Substitutions in an antibody Fv designed against the SRCR domain of mouse SSC5D

The starting design was a 227-residue antibody Fv modelled on an SRCR domain of mouse SSC5D, a soluble scavenger receptor cysteine-rich protein. Its heavy chain lay over a stretch of acidic loops, while its light chain covered a short helix and a neighbouring nonpolar patch. All structures and binding effects described here were computed, not measured.

Target sequence: VRLADGPNRCAGRLEVWHAGLWGTVCDDSWDIRDATVACWELGCGKVRPRVGKTHYGPGTGPIWLDDMGCKGSEMSLSDCPSGAWGKHNCDHEEDVVLTCT

Starting design: VH: QVQLVQSGAEVKKPGASVKVSCKAFGYTFRLKQIHWVRQAPGQGLEWVGWISPRSGRTRYAQKFQGRVTMTRDTSISTAYMELSRLRSDDTAVYYCARMSFGVEGPFDSWGQGTMVTVSS VL: DIQMTQSPSSVSASVGDRVTIACQASQYIIFVLNWYQQRPGKAPQLLIYAADILESGVPSRFSGSGSGTDFTLTINSLQPEDFATYYCQQYDNKTATFGGGTKLEIK

Here is the predicted structure of the unmutated complex.
């Protein structure tokens, strides 16, 4: 995973590597438990609350993940329940944005 | 500018169903979850569930599972909550509310409320 | 499921007083707790999100604090418009839970 187009490596648009491409994650049902796992996997500490409407622009590749169902204790996003890779009902207006410590 | 406008008051008999609407203005409807919260007279707030307008995915509080159905029509920016097999303790004001961006889960805009009265 | 317990259930106070309202979660919640004000006959309005961040347009006399299981809302120098009911709310595991409310009445 990586955080793209943000001010540092621990803030940005969330992207995952799959099938040779970086792609985004849909925020349709994204929650604090999912975000916690993502920040942990990135080595970026804890999730920080967003202040206002922070945007780092839309992604341009595939949307890889939707329906994330992390419990919050997983070591990586790939250990969480999710929909099938590339299966989604989203567009890039719904790309997950994440800020960690 | 953000506004949620709900349908008018309803009076129903036990055993009937009610469908409350919530029309959104001033933002892109498909991008934010709509939550439903009820408040019985003189009581506190009780969460009913949410719907994602884009996907139609829902989550319901366990208490309402099997009796509540949430739907939406994105072409008219409107969310719906239907509660079936009504009983007198379903008498309450039903609010729709928009969840803000982020993982914090705050409801940053609320509808005016719809009074649903269930009486024989 | 997470239970949210508010205390006190009601409080009487005068204009100019300082009031503190508590909210306790039955389990550790991952840092996020929100506060709402509901005036009689009106819909709730968001005051504070993420425990201590004021919503836009909320007067600075309101403040929030706490983490884990214990959270507080403080109103410094009460004004007449502050007499209302206050609710805490958490959102975890894709579900929301409200506290029972604290009614703030004029003394």
């Amino acid at each position: 995973v990586r955080l793209a187009d943000g001010p540092n490596r621990c803030a940005g648009r969330l992207e995952v590597w799959h099938a040779g491409l970086w792609g985004t994650v849909c925020d349709d049902s994204w929650d604090i438990r999912d975000a916690t796992v993502a920040c942990w996997e990135l080595g970026c500490g804890k999730v920080r609350p967003r202040v206002g409407k922070t945007h780092y622009g839309p992604g341009t590749g595939p949307i890889w993940l939707d329906d994330m169902g992390c419990k919050g204790s997983e070591m990586s996003l790939s250990d969480c329940p999710s929909g099938a890779w590339g299966k989604h009902n989203c567009d890039h207006e719904e790309d997950v944005v994440l800020t960690c410590t | 500018q953000v506004q949620l406008v709900q349908s008018g008051a309803e009076v129903k008999k036990p055993g009937a169903s009610v469908k409350v609407s919530c029309k959104a203005f001033g933002y892109t409807f498909r991008l934010k979850q709509i939550h439903w919260v009820r408040q019985a007279p003189g009581q506190g707030l009780e969460w009913v569930g949410w719907i994602s307008p884009r996907s139609g995915r829902t989550r319901y509080a366990q208490k309402f599972q099997g009796r509540v159905t949430m739907t939406r029509d994105t072409s008219i920016s409107t969310a719906y909550m239907e509660l079936s097999r009504l009983r007198s303790d379903d008498t309450a004001v039903y609010y729709c509310a928009r969840m803000s961006f982020g993982v914090e889960g705050p409801f940053d805009s609320w509808g005016q409320g719809t009074m649903v009265t269930v009486s024989s | 499921d997470i239970q949210m317990t508010q205390s006190p259930s009601s409080v009487s106070a005068s204009v100019g007083d300082r009031v503190t309202i508590a909210c306790q979660a039955s389990q550790y919640i991952i840092f996020v707790l929100n506060w709402y004000q509901q005036r009689p006959g009106k819909a709730p309005q968001l005051l504070i999100y993420a425990a201590d961040i004021l919503e836009s347009g909320v007067p600075s006399r309101f403040s929030g604090s706490g983490s884990g299981t214990d959270f507080t809302l403080t109103i410094n120098s009460l004004q007449p418009e502050d007499f209302a009911t206050y609710y805490c709310q958490q959102y975890d595991n894709k579900t929301a839970t409200f506290g029972g409310g604290t009614k703030l009445e004029i003394k």

Binder residues carry H: or L: for the heavy or light chain, and target residues have no prefix. Numbering is sequential along each chain.

At the outset, H:R30, H:R54 and H:R57 formed salt bridges with D91, E94 and D67, respectively, and H:Q33, H:S52 and H:S55 hydrogen-bonded to D28. H:V103 and L:F31 met at I32 on the helix, and L:F31, L:A50 and L:I53 gathered around P49. L:D92 paired with R33, and L:K94 with D31 and D34.

The first mutant combined H:L31K, H:W50S and H:S52Y, and was predicted to bind far worse than the starting design. H:L31 had rested against E94, H:W50 had grazed S29, and H:S52 had hydrogen-bonded to D28. The mutant could not be placed reliably on the target. Removing a large ring and adding another where a serine had fitted may have distorted CDR-H2, but the three effects could not be separated.

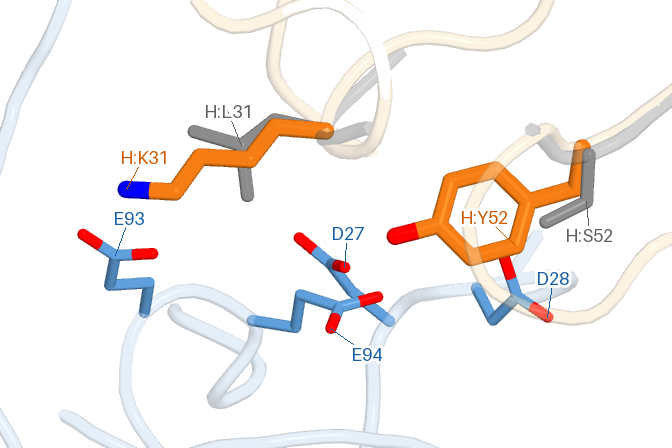
H:L31K and H:S52Y laid onto the starting pose near D27, D28, E93 and E94, with old side chains gray, new ones orange and target residues blue. Dashes in these pictures mark polar contacts in a single prediction; a bond that most other predictions lack is treated as absent in the text.

The predicted affinity conferred by H:V103P with L:I30D exceeded that of the starting design. Proline kept the valine's packing on D31 and I32 and also reached W30, while neither residue at L:30 made steady contact. H:Q33 settled against D28 and S29, and H:W50 against S29, although H:E104 lost its hydrogen bond to the R50 backbone. Closer packing may explain the gain. Both substitutions were carried forward.

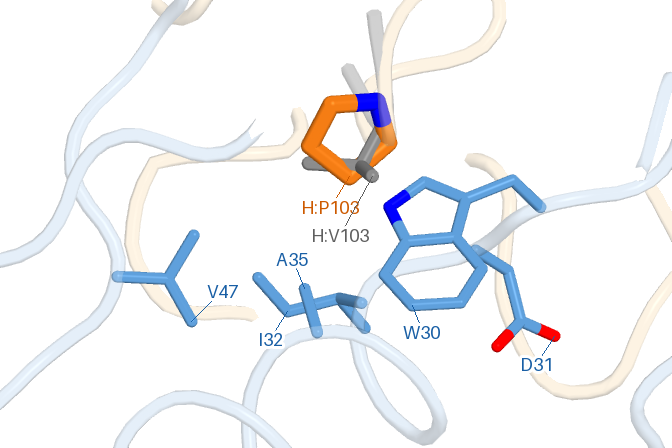
H:V103P beside W30, D31, I32, A35 and V47.

With H:L31E, H:P103V and L:N93D, computed binding went down sharply from the best design so far. H:L31 had lain against E93 and E94, and L:N93 had touched R33 and bonded to D31 through its backbone. No dependable pose emerged, but both new carboxylates would have sat near target acids, making repulsion a plausible cause. The return to valine at H:103 could not be judged separately.

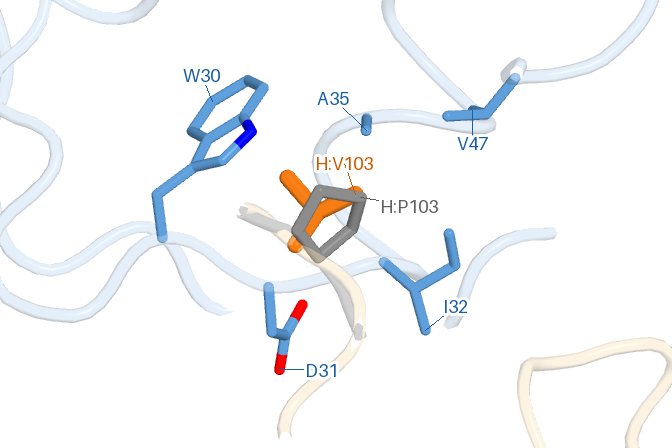
H:P103V with W30, D31, I32, A35 and V47.

Relative to the best design so far, H:R57Q, L:F31V and L:A50S greatly weakened the modelled association. H:R57 had paired with D67, L:F31 had covered I32, V47, R48 and P49, and L:A50 had touched P49. The new binding geometry was uncertain. Giving up a salt bridge while shrinking the cover over the nonpolar patch probably loosened two parts of the interface at once.

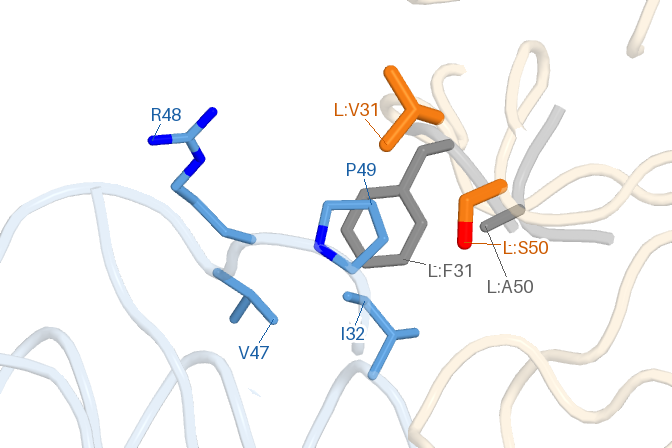
L:F31V and L:A50S facing I32, V47, R48 and P49.

With H:L31V and L:I53V in place, predicted binding fell. H:V31 still reached E94 but no longer E93, and L:V53 lost steady contact with P49. H:R30 also lost a salt bridge to E94 and H:Q33 its hold on D28, while H:F101 and H:G102 gained contacts with D27. The valines seemed too short to fill these sites, and neither was kept.

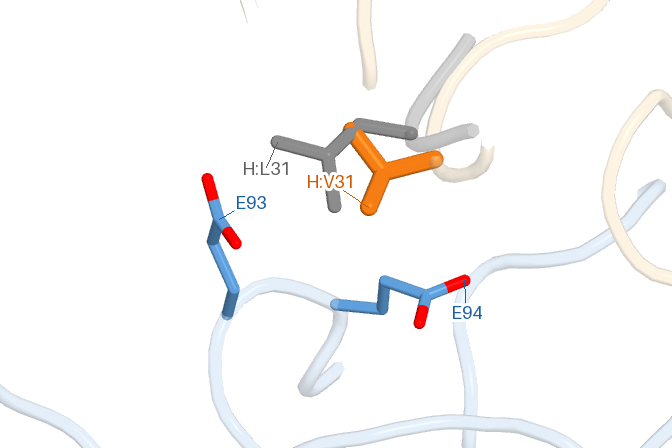
H:L31V next to E93 and E94.

H:Q33L, made alone, was predicted to bind better than the best design so far. The glutamine in CDR-H1 had packed against D28 and S29 and hydrogen-bonded to the D28 backbone. Leucine kept the packing without the bond. This suggested that fit mattered more here than a polar contact, perhaps because burying an amide costs it its bonds to water. H:L33 was carried forward.

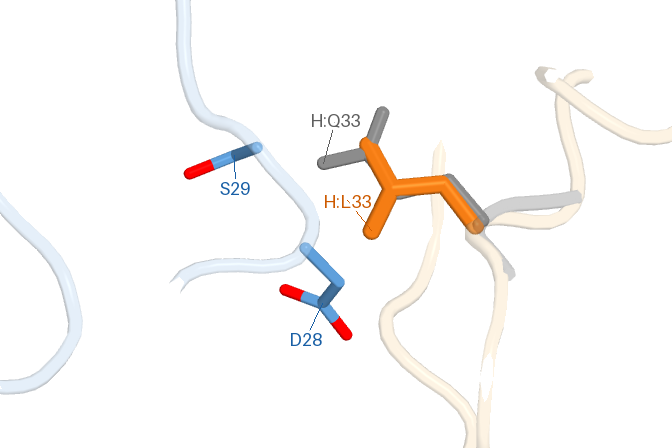
H:Q33L against D28 and S29.

The computed affinity conferred by H:L33R, H:R54M and L:F31S trailed far behind that of the best design so far. H:R54 had formed salt bridges with D28, D66, D67 and E94, which methionine cannot do. Serine could hardly replace the L:F31 ring on the nonpolar patch, and arginine at H:33 may have crowded D28 and S29. With no trustworthy pose for the mutant, these explanations remained inferences.

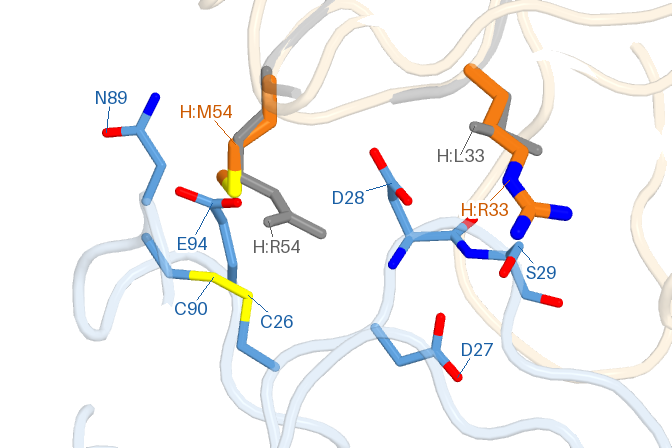
H:R54M and H:L33R laid onto the earlier design's pose near D27, D28, S29, N89, C90 and E94.

When H:L31K, H:F101D and H:P103V were made together, predicted binding went up. H:K31 kept the packing on E94 and added salt bridges to D91 and E93, a good match for this acidic loop. H:F101 had only brushed R50 and E93, and H:D101 only brushed R50. H:V103 held D31 and I32 but gave up W30, and L:Y49 lost a hydrogen bond to the G52 backbone. The lysine offered the clearest explanation, although it was not isolated, and its presence here suggested that the first mutant had suffered from its CDR-H2 changes. All three substitutions were carried forward.

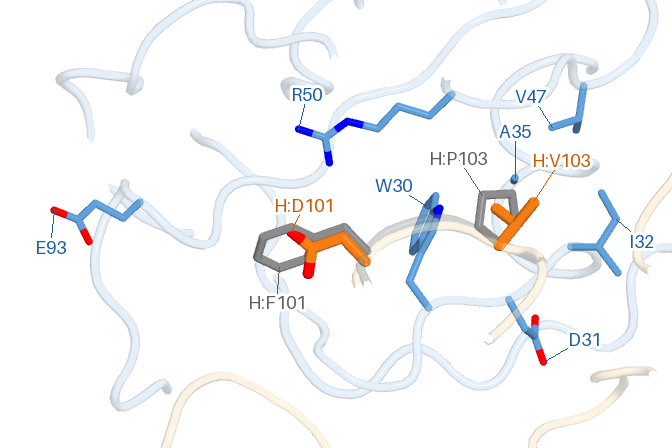
H:P103V and H:F101D with W30, D31, I32, R50 and E93.

Relative to that design, H:K31Y with H:L33Y weakened the predicted association. H:Y31 lay along D91, E93 and E94 and hydrogen-bonded to D91, replacing the lysine's salt bridges. H:Y33 kept the leucine's packing and added hydrogen bonds to D28 and the S29 backbone. However, H:R30 lost its bond to N89, H:W50 its contact with S29 and H:R54 its bridge to D66, and H:D101 came close to the like-charged D27. The rings may have made their own contacts at their neighbours' expense.

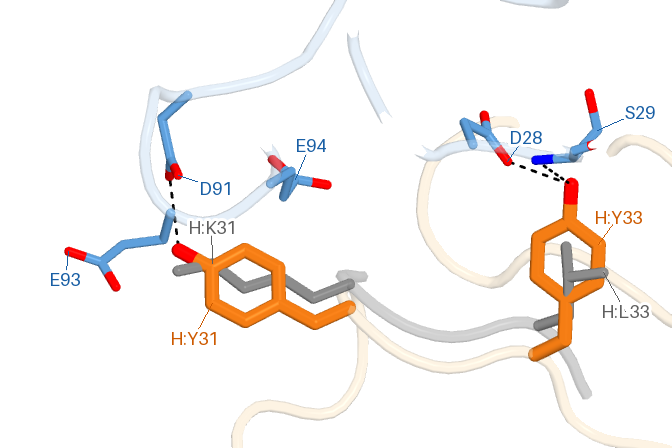
H:K31Y and H:L33Y among D28, S29, D91, E93 and E94.

With H:S100A and L:D30S in place, modelled binding stayed about level. Neither serine nor alanine at H:100 made steady contact with the target, and L:S30 gave up only the aspartate's glancing touch on K46 and V47. Both positions appeared peripheral, and the substitutions were not kept.

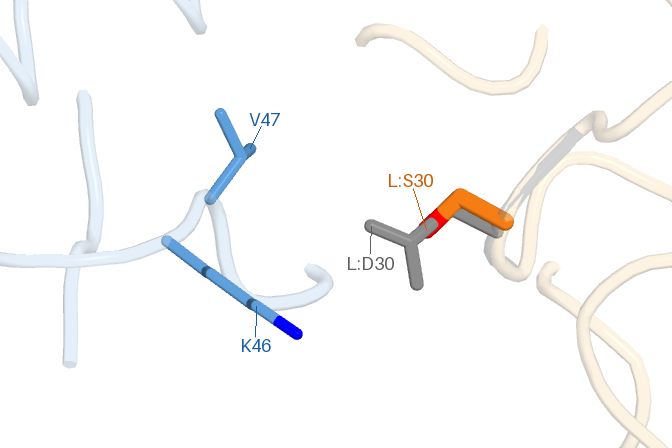
L:D30S near K46 and V47.

L:N93S was expected to bind about the same as the best design so far. This CDR-L3 residue kept its backbone hydrogen bond to D31 and exchanged packing on R33 for a hydrogen bond to it. The backbone contact evidently suited either side chain, and the exchange at R33 seemed an even one. L:N93 stayed.

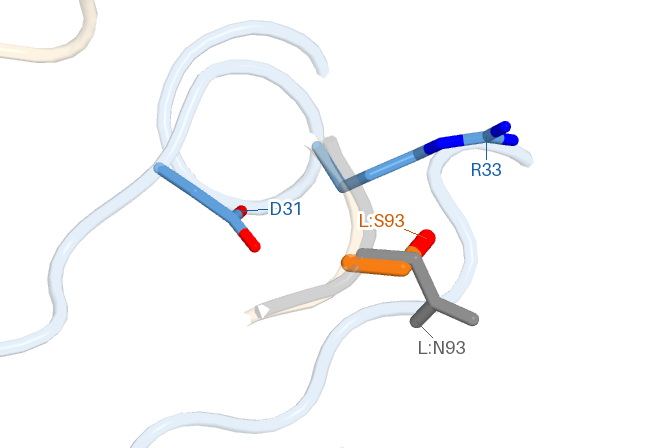
L:N93S beside D31 and R33.

The predicted affinity conferred by H:K31Y with H:R57H roughly equalled that of the best design so far. H:Y31 again traded salt bridges for broader packing and a hydrogen bond to D91. H:R57 had bridged D27, D28 and D67 and bonded to S29, whereas histidine made just a hydrogen bond to D67. The contacts did not explain why losing so much charge pairing cost so little. The result did point toward H:Y33 as the likelier problem in the double-tyrosine mutant. Neither substitution was adopted.

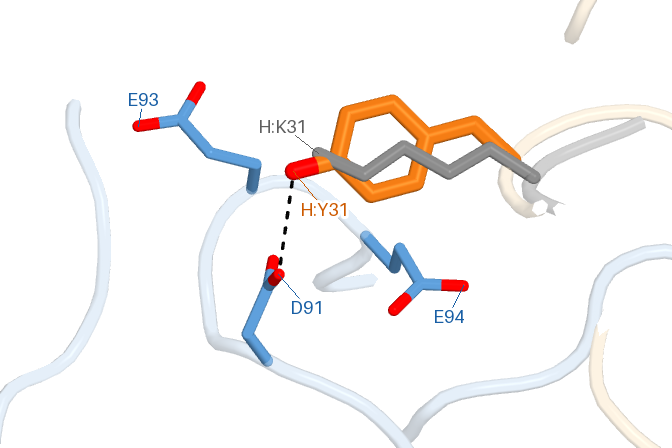
H:K31Y alongside D91, E93 and E94.

With H:G102T, computed binding essentially stayed put. The glycine in CDR-H3 had skimmed W30, and threonine added only faint contacts with R50 and K53, while H:K31 gained packing on E93. There appeared to be room for a small side chain but little for it to grip, and the glycine was retained.

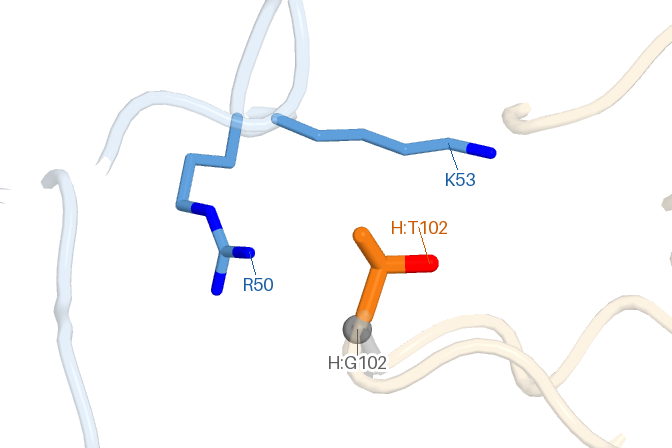
H:G102T near R50 and K53.

Relative to the best design so far, L:D92W with L:K94R weakened the modelled association. L:W92 leaned on I32 but forfeited the salt bridge to R33. L:R94 still paired with D31 and D34 and bonded to the S29 and M68 backbones, but lacked the lysine's bridge to D27 and its backbone bond to D31. L:Y91 and L:N93 also lost contacts with D31, though L:N93 gained a bond to R33. The larger residues probably shifted CDR-L3 out of its close fit.

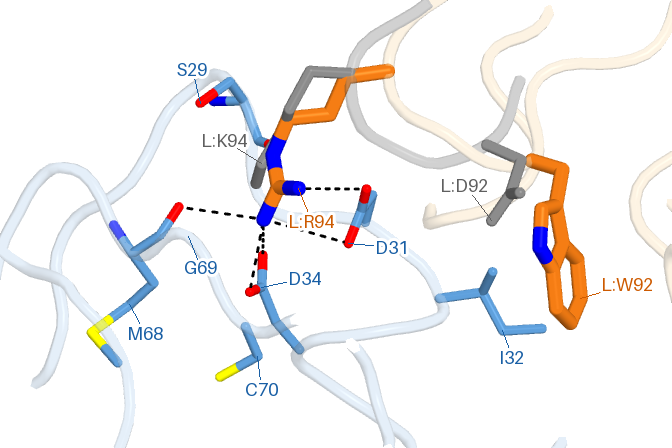
L:K94R and L:D92W with S29, D31, I32, D34 and M68.

With H:V103I and L:F31Y in place, predicted binding fell. Isoleucine extended the valine's packing to W30 and V47. L:Y31 gained a hydrogen bond to the R48 backbone but left I32, which L:D30 now touched. Enlarging both residues that met at I32 may have displaced the ring from a useful nonpolar contact, although neither change was tested alone.

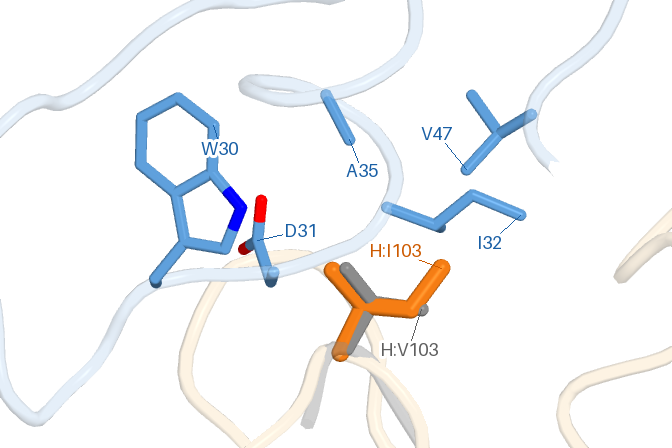
H:V103I against W30, D31, I32, A35 and V47.

The best design overall was the one produced by H:L31K, H:F101D and H:P103V. It differed from the start by H:L31K, H:Q33L, H:F101D and L:I30D, with H:103 back at valine. Its interface was modelled with confidence, and it was predicted to bind far better than the starting design.

Final design: VH: QVQLVQSGAEVKKPGASVKVSCKAFGYTFRKKLIHWVRQAPGQGLEWVGWISPRSGRTRYAQKFQGRVTMTRDTSISTAYMELSRLRSDDTAVYYCARMSDGVEGPFDSWGQGTMVTVSS VL: DIQMTQSPSSVSASVGDRVTIACQASQYIDFVLNWYQQRPGKAPQLLIYAADILESGVPSRFSGSGSGTDFTLTINSLQPEDFATYYCQQYDNKTATFGGGTKLEIK

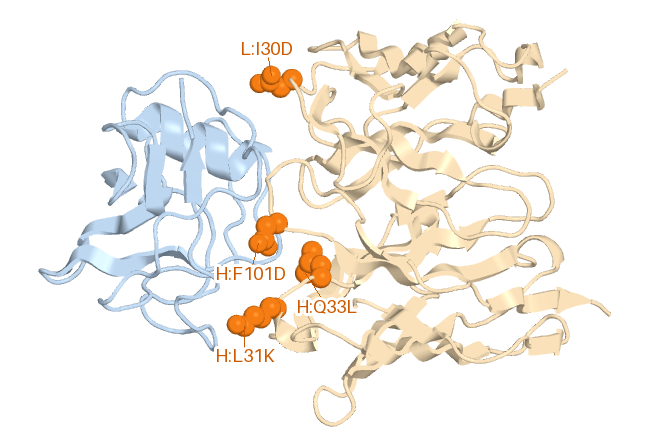
The whole final complex, with the target pale blue, the binder pale orange and side chains that differ from the start as orange spheres.

Taken together, the predictions favored positive charge facing the target's acidic loops: H:R30 and H:K31 toward D91, E93 and E94, H:R54 and H:R57 toward the acids around D28 and D67, and L:K94 among D27, D31 and D34. L:D92 supplied the opposite charge for R33. There was some latitude, since tyrosine at H:31 and histidine at H:57 were tolerated together. The predictions also favored closely fitting nonpolar side chains: leucine at H:33 against D28 and S29, the only gain traced to a single substitution, valine or proline at H:103 by I32, and L:F31, L:A50 and L:I53 around P49. Modest changes at H:100, H:102, L:30 and L:93 made little difference.

The features to avoid were inferred from combined substitutions and were therefore less certain. They were acids at H:31 and L:93, loss of the H:R54 charge or the H:W50 ring, smaller side chains over the P49 patch, and added bulk at H:33, at H:52, in CDR-L3 or around I32, even where it brought new contacts.